Interviewer: The target is a HicB-like antitoxin domain from bacteria. Its binding site mixes acids (E50, D53, E57), lysines (K61, K64) and greasy leucines along its helices, beside a loop running from N33 to T36. How can one small binder satisfy charge, grease and loop at once? Here is the target: MISSHHEYRGYVFTIEYVTEDPAFVVEFSDFPNIVTSGTTLSEAFQNACEALDLHLESLQKLRKRLPKPKHSLVVHTV
And here is the starting nanobody, numbered sequentially along the chain: QVQLVETGGGSVQAGDSLTLSCAASERIPSINAMGWYRQVPGKEREPVAALITKAGVTNYADSVEGRFTISRDNAKNTMYLRMSSLKPEDTAVYYCAAIRYPRGEPSTDYWGQGTQVTVSS

Designer: It has to divide the work. In the starting model, binder CDR2 meets the loop and both helices, with K54 paired to target E50, while CDR1 touches target L54 and CDR3 faces the acids. Structures and binding outcomes alike are computational estimates from predicted interfaces; nothing has been measured.

Interviewer: Trial 1 combines K54A in CDR2 with Y101A in CDR3. What happens?

Designer: The double mutant is predicted to bind far worse, so the parent stays. In the parent, K54 forms a salt bridge with target E50, and Y101 lies against that same acid. The variant gives no reliable pose. Alanine has neither lysine's charge nor tyrosine's ring, which probably matters, but the trial can't apportion the loss.

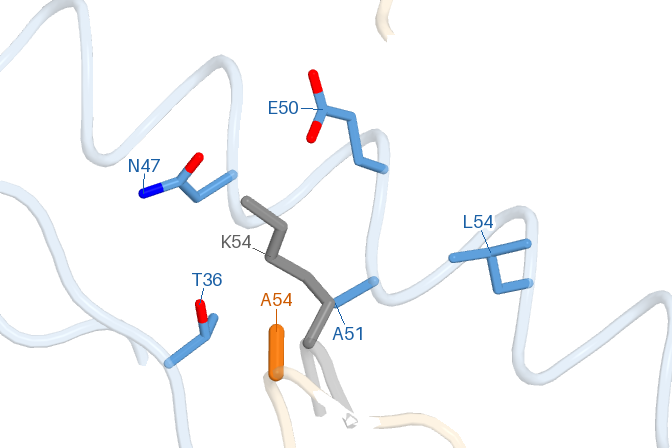
K54A, with the variant laid onto the earlier design's pose, near target T36, N47, E50, A51 and L54; old side chain gray, new one orange, target residues blue. Dashes in these pictures mark polar contacts in a single prediction; only those that persist from model to model count as bonds in the text.

Interviewer: Trial 2 keeps K54 and pairs Y101A with G56S, in CDR2.

Designer: It underperforms in silico, and the parent is unchanged. Y101 loses its contact with target E50, while S56 makes only slight contact with target N33 and V35. Elsewhere, binder R103 gives up its salt bridge with target E57. The missing aromatic ring is a likely cause, though G56S could contribute.

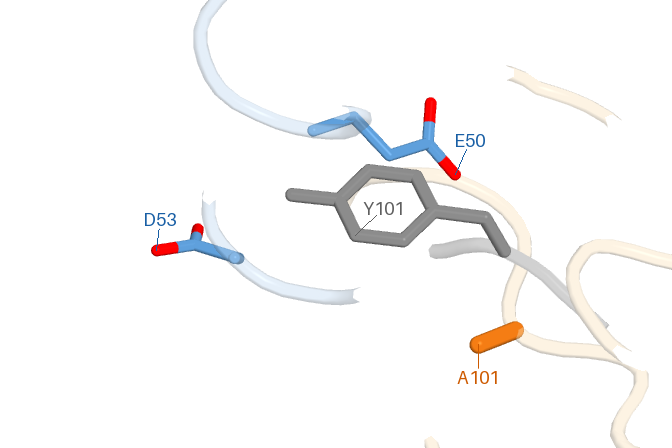
Y101A beside target E50 and D53.

Interviewer: Trial 3 is V57A in CDR2 with E105S in CDR3.

Designer: Predicted binding is far weaker, and neither mutation is kept. V57 sits against target N33, I34 and H55; E105 has no lasting contact with the target. No trustworthy pose emerges for the variant. Alanine offers less greasy surface at 57, so V57A is the likelier culprit, but that is an inference.

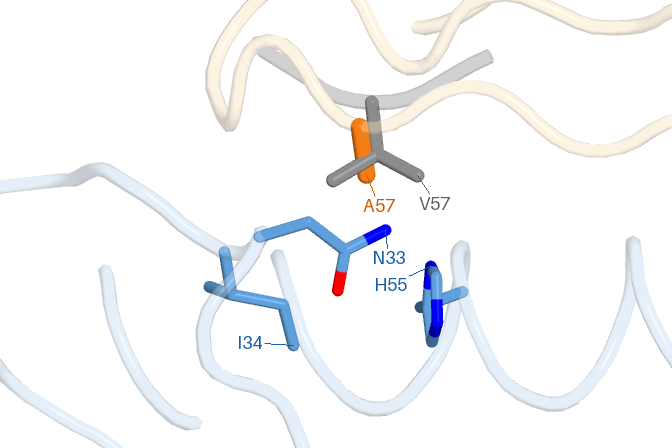
V57A beside target N33, I34 and H55.

Interviewer: Trial 4 has A33M in CDR1 and P106T in CDR3.

Designer: This pair is predicted to be neutral, so the parent stays as it is. A33 touches target L54; the longer M33 also reaches target E57 and S58. T106, like P106, finds no stable partner. Meanwhile R103 swaps its salt bridge from target E57 to D53, and V57 loses touch with target N33. The gains and losses may simply cancel.

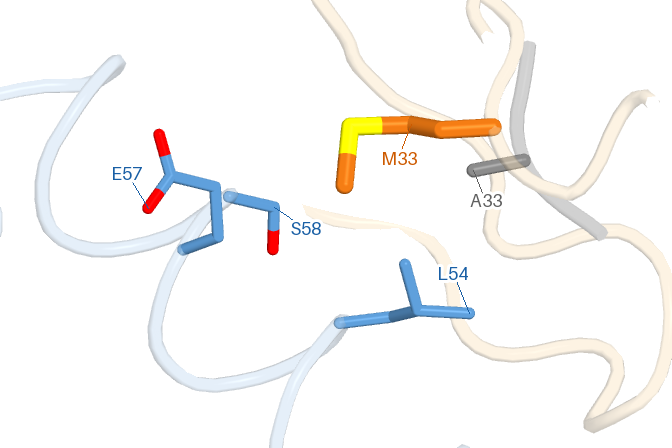
A33M beside target L54, E57 and S58.

Interviewer: In trial 5, V57A returns, now with K54R. Both are in CDR2.

Designer: The combination is predicted to be strongly deleterious and is dropped. The parent's K54 salt bridge to target E50 and V57's contacts with target N33, I34 and H55 can't be traced in the variant, which has no dependable pose. Arginine keeps lysine's positive charge, so suspicion falls on the trimmed side chain at 57, without proof.

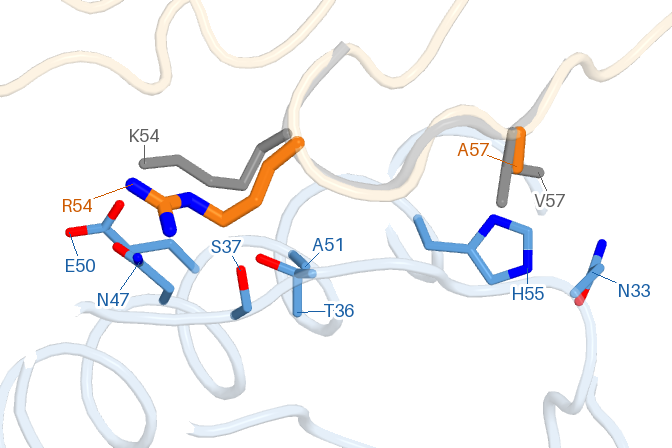
K54R and V57A, with the variant laid onto the earlier design's pose, near target N33, T36, S37, N47, E50, A51 and H55.

Interviewer: Trial 6 is a single mutation in CDR1, N32H.

Designer: It is predicted to impair binding severely, and the parent keeps N32. That asparagine rests against target L54, whereas the histidine variant has no well-defined pose. Since this mutation stands alone, the predicted loss belongs to it. Histidine's larger ring may not fit there, though the contacts don't settle the reason.

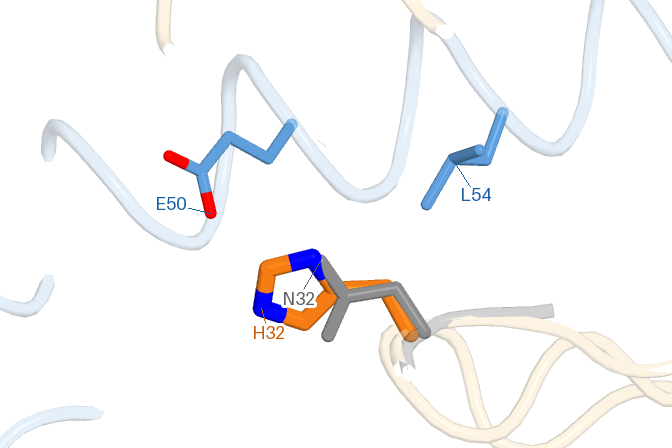
N32H beside target E50 and L54.

Interviewer: Trial 7 is also a single mutation: I99E in CDR3.

Designer: I99E outperforms the parent in silico and is carried forward. I99 only grazes target L54. E99 comes near target E57, a like charge that should not help by itself. Around it, binder K54 gains contact with target E50 and L54, A33 loses L54, and R103 is no longer close to the like-charged K61. These contacts only partly explain the gain.

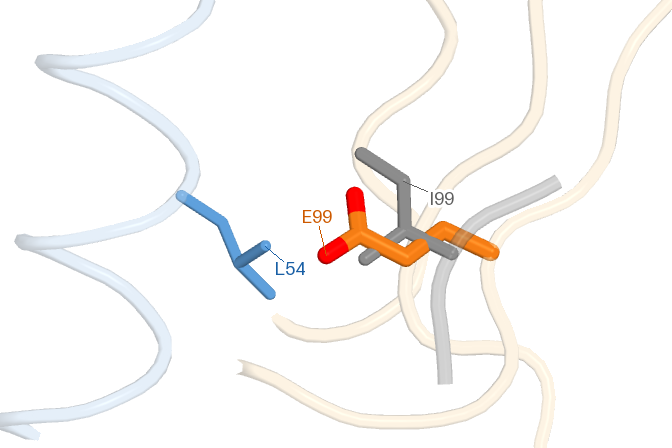
I99E beside target L54.

Interviewer: On that new parent, trial 8 places N32F in CDR1 and V57N in CDR2.

Designer: The pair is predicted to bind far worse, and the I99E parent stands. N32 had been touching target L54, and V57 target N33, I34 and H55; the variant yields no convincing pose. Phenylalanine is much bulkier than asparagine, and asparagine is more polar than valine. Either change could hurt, and the trial doesn't separate them.

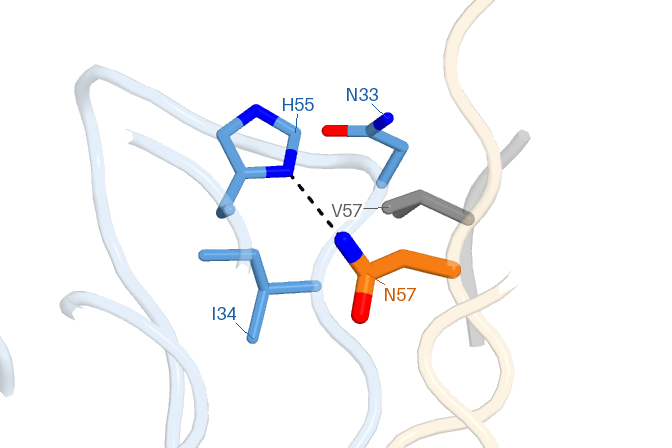
V57N beside target N33, I34 and H55.

Interviewer: Trial 9 changes two CDR2 neighbors, G56Q and V57T.

Designer: Together they are predicted to be beneficial, and both join I99E in the parent. Q56 now lies against target V35, which G56 only brushed. T57 keeps valine's contacts with target N33, I34 and H55 and adds a hydrogen bond to H55. In exchange, binder N59 loses its own hydrogen bond to H55. Threonine's mix of methyl and hydroxyl plausibly suits this spot, but the credit is shared.

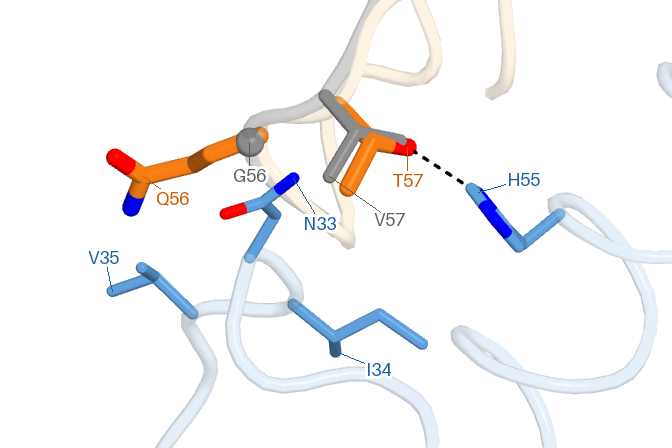
V57T and G56Q beside target N33, I34, V35 and H55.

Interviewer: Trial 10 returns to CDR3 with E99T and P106F.

Designer: Predicted binding is weaker, so E99 and P106 remain. In the current parent, E99 forms a salt bridge with target K61; T99 makes no lasting contact. F106 adds only a faint touch on target D53 to the one P106 already has on E57. Losing the negative charge is the likelier problem, though P106F is not cleared.

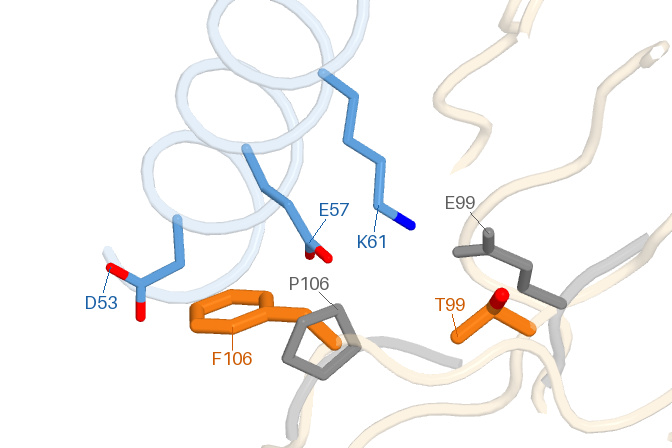
P106F and E99T beside target D53, E57 and K61.

Interviewer: Trial 11 joins T57E in CDR2 to R103M in CDR3.

Designer: That variant is predicted to be strongly deleterious, leaving the parent unchanged. T57 has its three contacts and its hydrogen bond to target H55, while R103 has no stable target contact in this parent. The model finds no reliable pose for the pair. A charged glutamate probably suits the partly greasy spot at 57 poorly, but R103M was changed too.

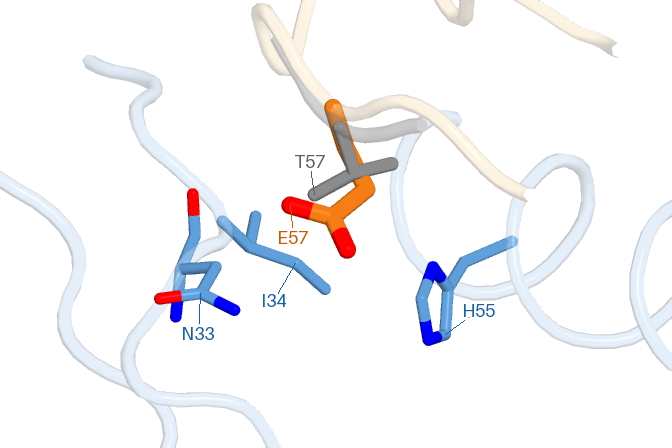
T57E beside target N33, I34 and H55.

Interviewer: Trial 12 is A55F in CDR2 with E99R in CDR3.

Designer: It underperforms by a wide margin in silico, and neither mutation is adopted. A55 sits against target I34 and A51 and shares a backbone-to-backbone hydrogen bond with target V35. E99 holds its salt bridge with target K61. The variant has no credible pose. Phenylalanine is far larger than alanine, and arginine has the same charge as K61, so either may be to blame.

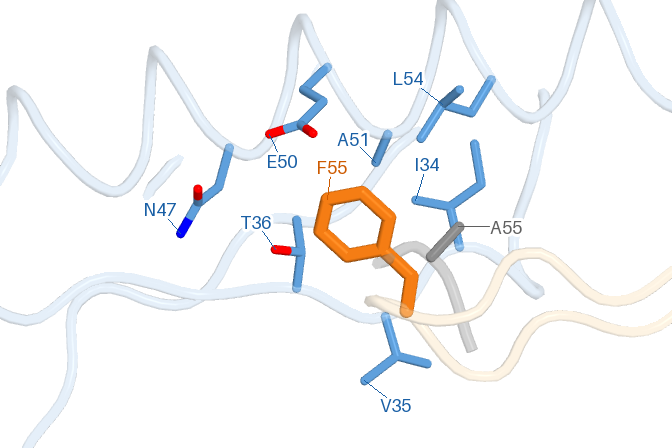
A55F beside target I34, V35, T36, N47, E50, A51 and L54.

Interviewer: Trial 13 tries K54R again, this time with T57V.

Designer: The pair is predicted to impair binding, and the parent holds. K54 contacts target N47, E50 and A51, with a hydrogen bond to N47, a salt bridge to E50 and a backbone hydrogen bond to T36. R54 keeps the first bond and the salt bridge but loses the one to T36. V57 keeps threonine's contacts but not its hydrogen bond to target H55, which N59 picks up instead. Lost polar contacts may explain the drop, with the blame unassigned.

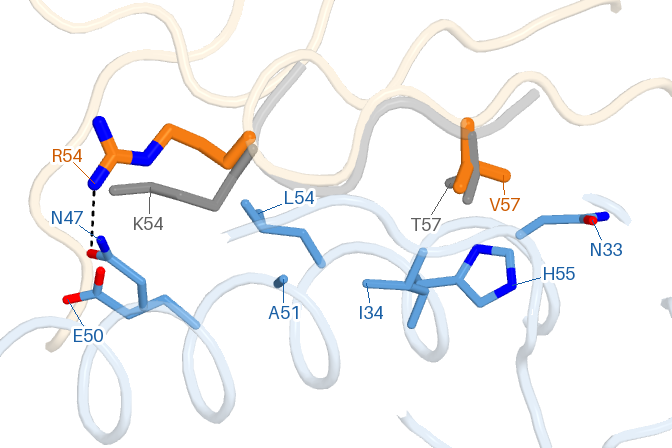
K54R and T57V beside target N33, I34, N47, E50, A51, L54 and H55.

Interviewer: Trial 14 sets I28D in CDR1 alongside K54G in CDR2.

Designer: Predicted binding is far weaker, and the parent doesn't change. Position 28 has no lasting target contact before or after. G54 keeps only a faint touch on target V35 and T36, losing the salt bridge to E50 and the bond to N47. Binder N32 does gain a hydrogen bond to target E50, but that evidently doesn't compensate. The missing charged side chain is the probable reason.

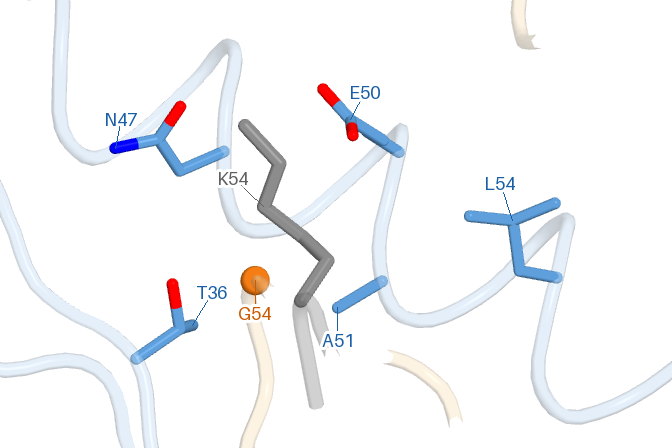
K54G beside target T36, N47, E50, A51 and L54.

Interviewer: Trial 15 tests position 54 by itself, with K54N.

Designer: K54N alone is predicted to bind far worse, so K54 stays. N54 retains the backbone hydrogen bond to target T36 and contact with A51, but loses the hydrogen bond to N47 and the salt bridge to E50. Asparagine is polar but shorter and uncharged, which likely explains the loss.

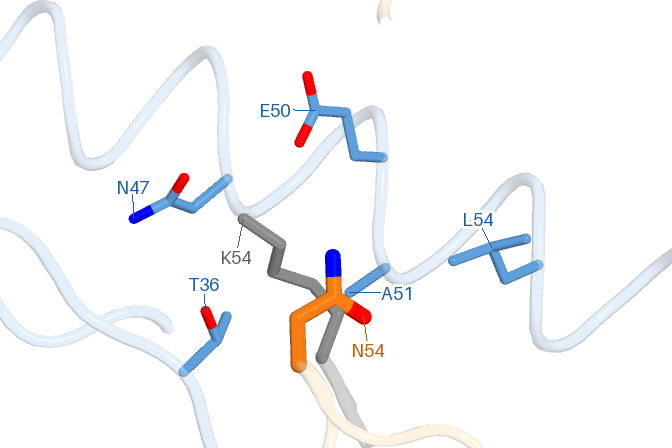
K54N beside target T36, N47, E50, A51 and L54.

Interviewer: Trial 16 is another single mutation in CDR2, I52M.

Designer: It is predicted to be highly deleterious, and I52 is retained. Isoleucine touches target L54 and S58; the methionine variant lacks a dependable pose. Both side chains are greasy, so hydrophobicity alone can't be the answer. A difference in shape may matter, but the contacts don't show how.

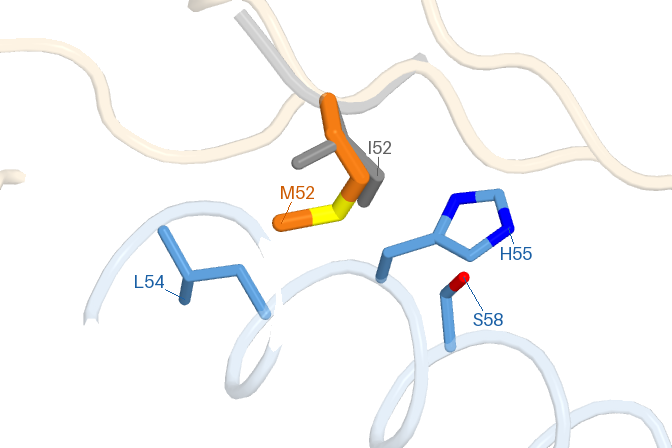
I52M, with the variant laid onto the earlier design's pose, near target L54, H55 and S58.

Interviewer: Trial 17 brings back I28D and K54R, now as a pair.

Designer: This time predicted binding is stronger, and both mutations enter the parent. R54 reproduces every contact K54 made with target T36, N47, E50 and A51. D28 still touches nothing lastingly, yet binder N32 moves from target L54 to a hydrogen bond with E50, as it also did in trial 14 with I28D. A33 regains L54, while I52 loses S58. The extra polar contact to E50 may help, but the two mutations can't be credited separately.

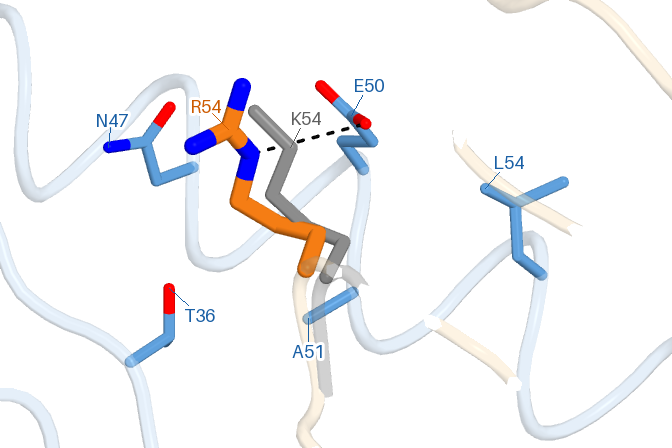
K54R beside target T36, N47, E50, A51 and L54.

Interviewer: Trial 18 has I52T and N59K, both in CDR2.

Designer: The pair is predicted to bind far worse and goes no further. I52 contacts target L54; N59 hydrogen-bonds to target S58 and lies against L59. The variant has no trustworthy pose. Threonine is smaller and more polar than isoleucine, a plausible weakness against a leucine, though N59K may share the blame.

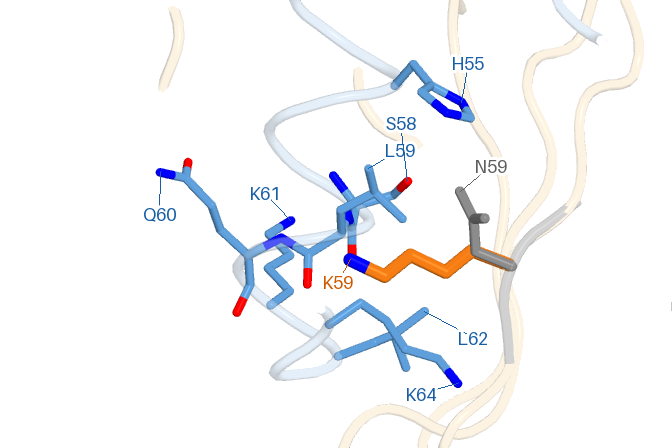
N59K, with the variant laid onto the earlier design's pose, near target H55, S58, L59, Q60, K61, L62 and K64.

Interviewer: Trial 19 pairs A33N in CDR1 with Y101E in CDR3.

Designer: It is predicted to impair binding, and the parent survives. Y101 touches target E50, D53 and L54 and hydrogen-bonds to D53; E101 has no stable contact. N33 only skims target L54. Binder N32 also loses its hydrogen bond to E50, and Y37 its bond to K61. A glutamate facing target acids likely suffers repulsion, with A33N a possible contributor.

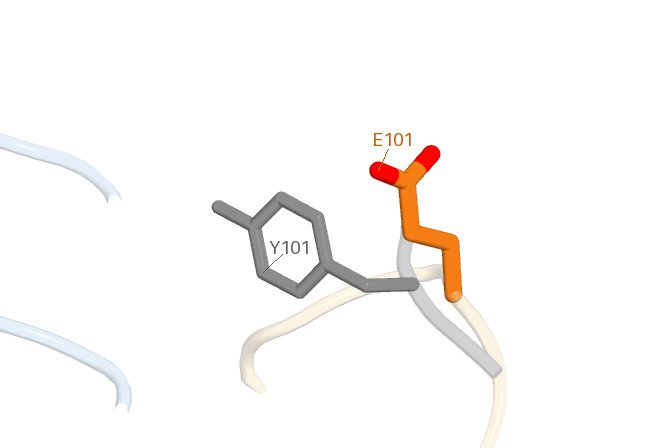
Y101E, with the old binder laid onto the new pose; no target residue is close enough to be drawn.

Interviewer: So which design finishes best?

Designer: The parent from trial 17, carrying I28D, K54R, G56Q, V57T and I99E. It is predicted to bind far better than the start. Its sequence is: QVQLVETGGGSVQAGDSLTLSCAASERDPSINAMGWYRQVPGKEREPVAALITRAQTTNYADSVEGRFTISRDNAKNTMYLRMSSLKPEDTAVYYCAAERYPRGEPSTDYWGQGTQVTVSS

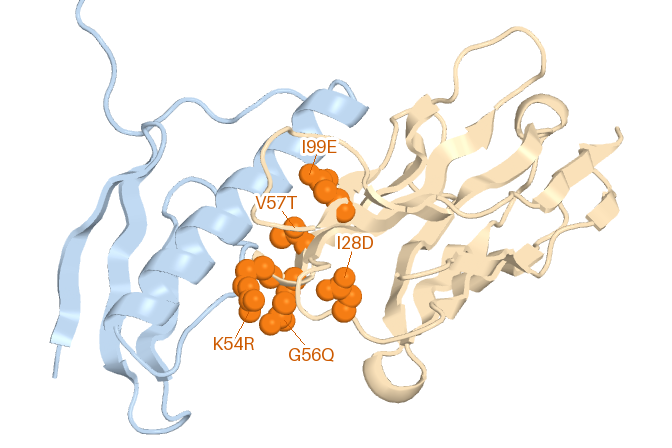
The whole final complex, target pale blue and binder pale orange, with the side chains that differ from the start as orange spheres.

Interviewer: What does this target want from a binder?

Designer: The predictions favor a long, positive side chain at binder position 54, facing target E50 and N47. Lysine and arginine both serve; asparagine alone fails badly, and alanine and glycine fail in pairs. At 57 they favor a compact, branched side chain against target N33, I34 and H55. Threonine arrives in a winning pair, while alanine, asparagine and glutamate appear only in losing ones.

Position 52 favors isoleucine and 32 asparagine, since I52M and N32H each fail alone. At 99, glutamate helps alone and later pairs with target K61; avoid arginine there, with the caution that it was tried only alongside A55F. Tyrosine at 101 looks valuable near target E50 and D53, because alanine and glutamate appear only in weaker pairs. Keep 55 small, more tentatively, as phenylalanine was tried once, in company.

Q56 and D28 come with winning pairs, so their own value is unresolved. Broadly, match the acids with positive charge or a polar aromatic, give K61 an acid, and avoid bulk or misplaced charge where CDR2 meets the loop.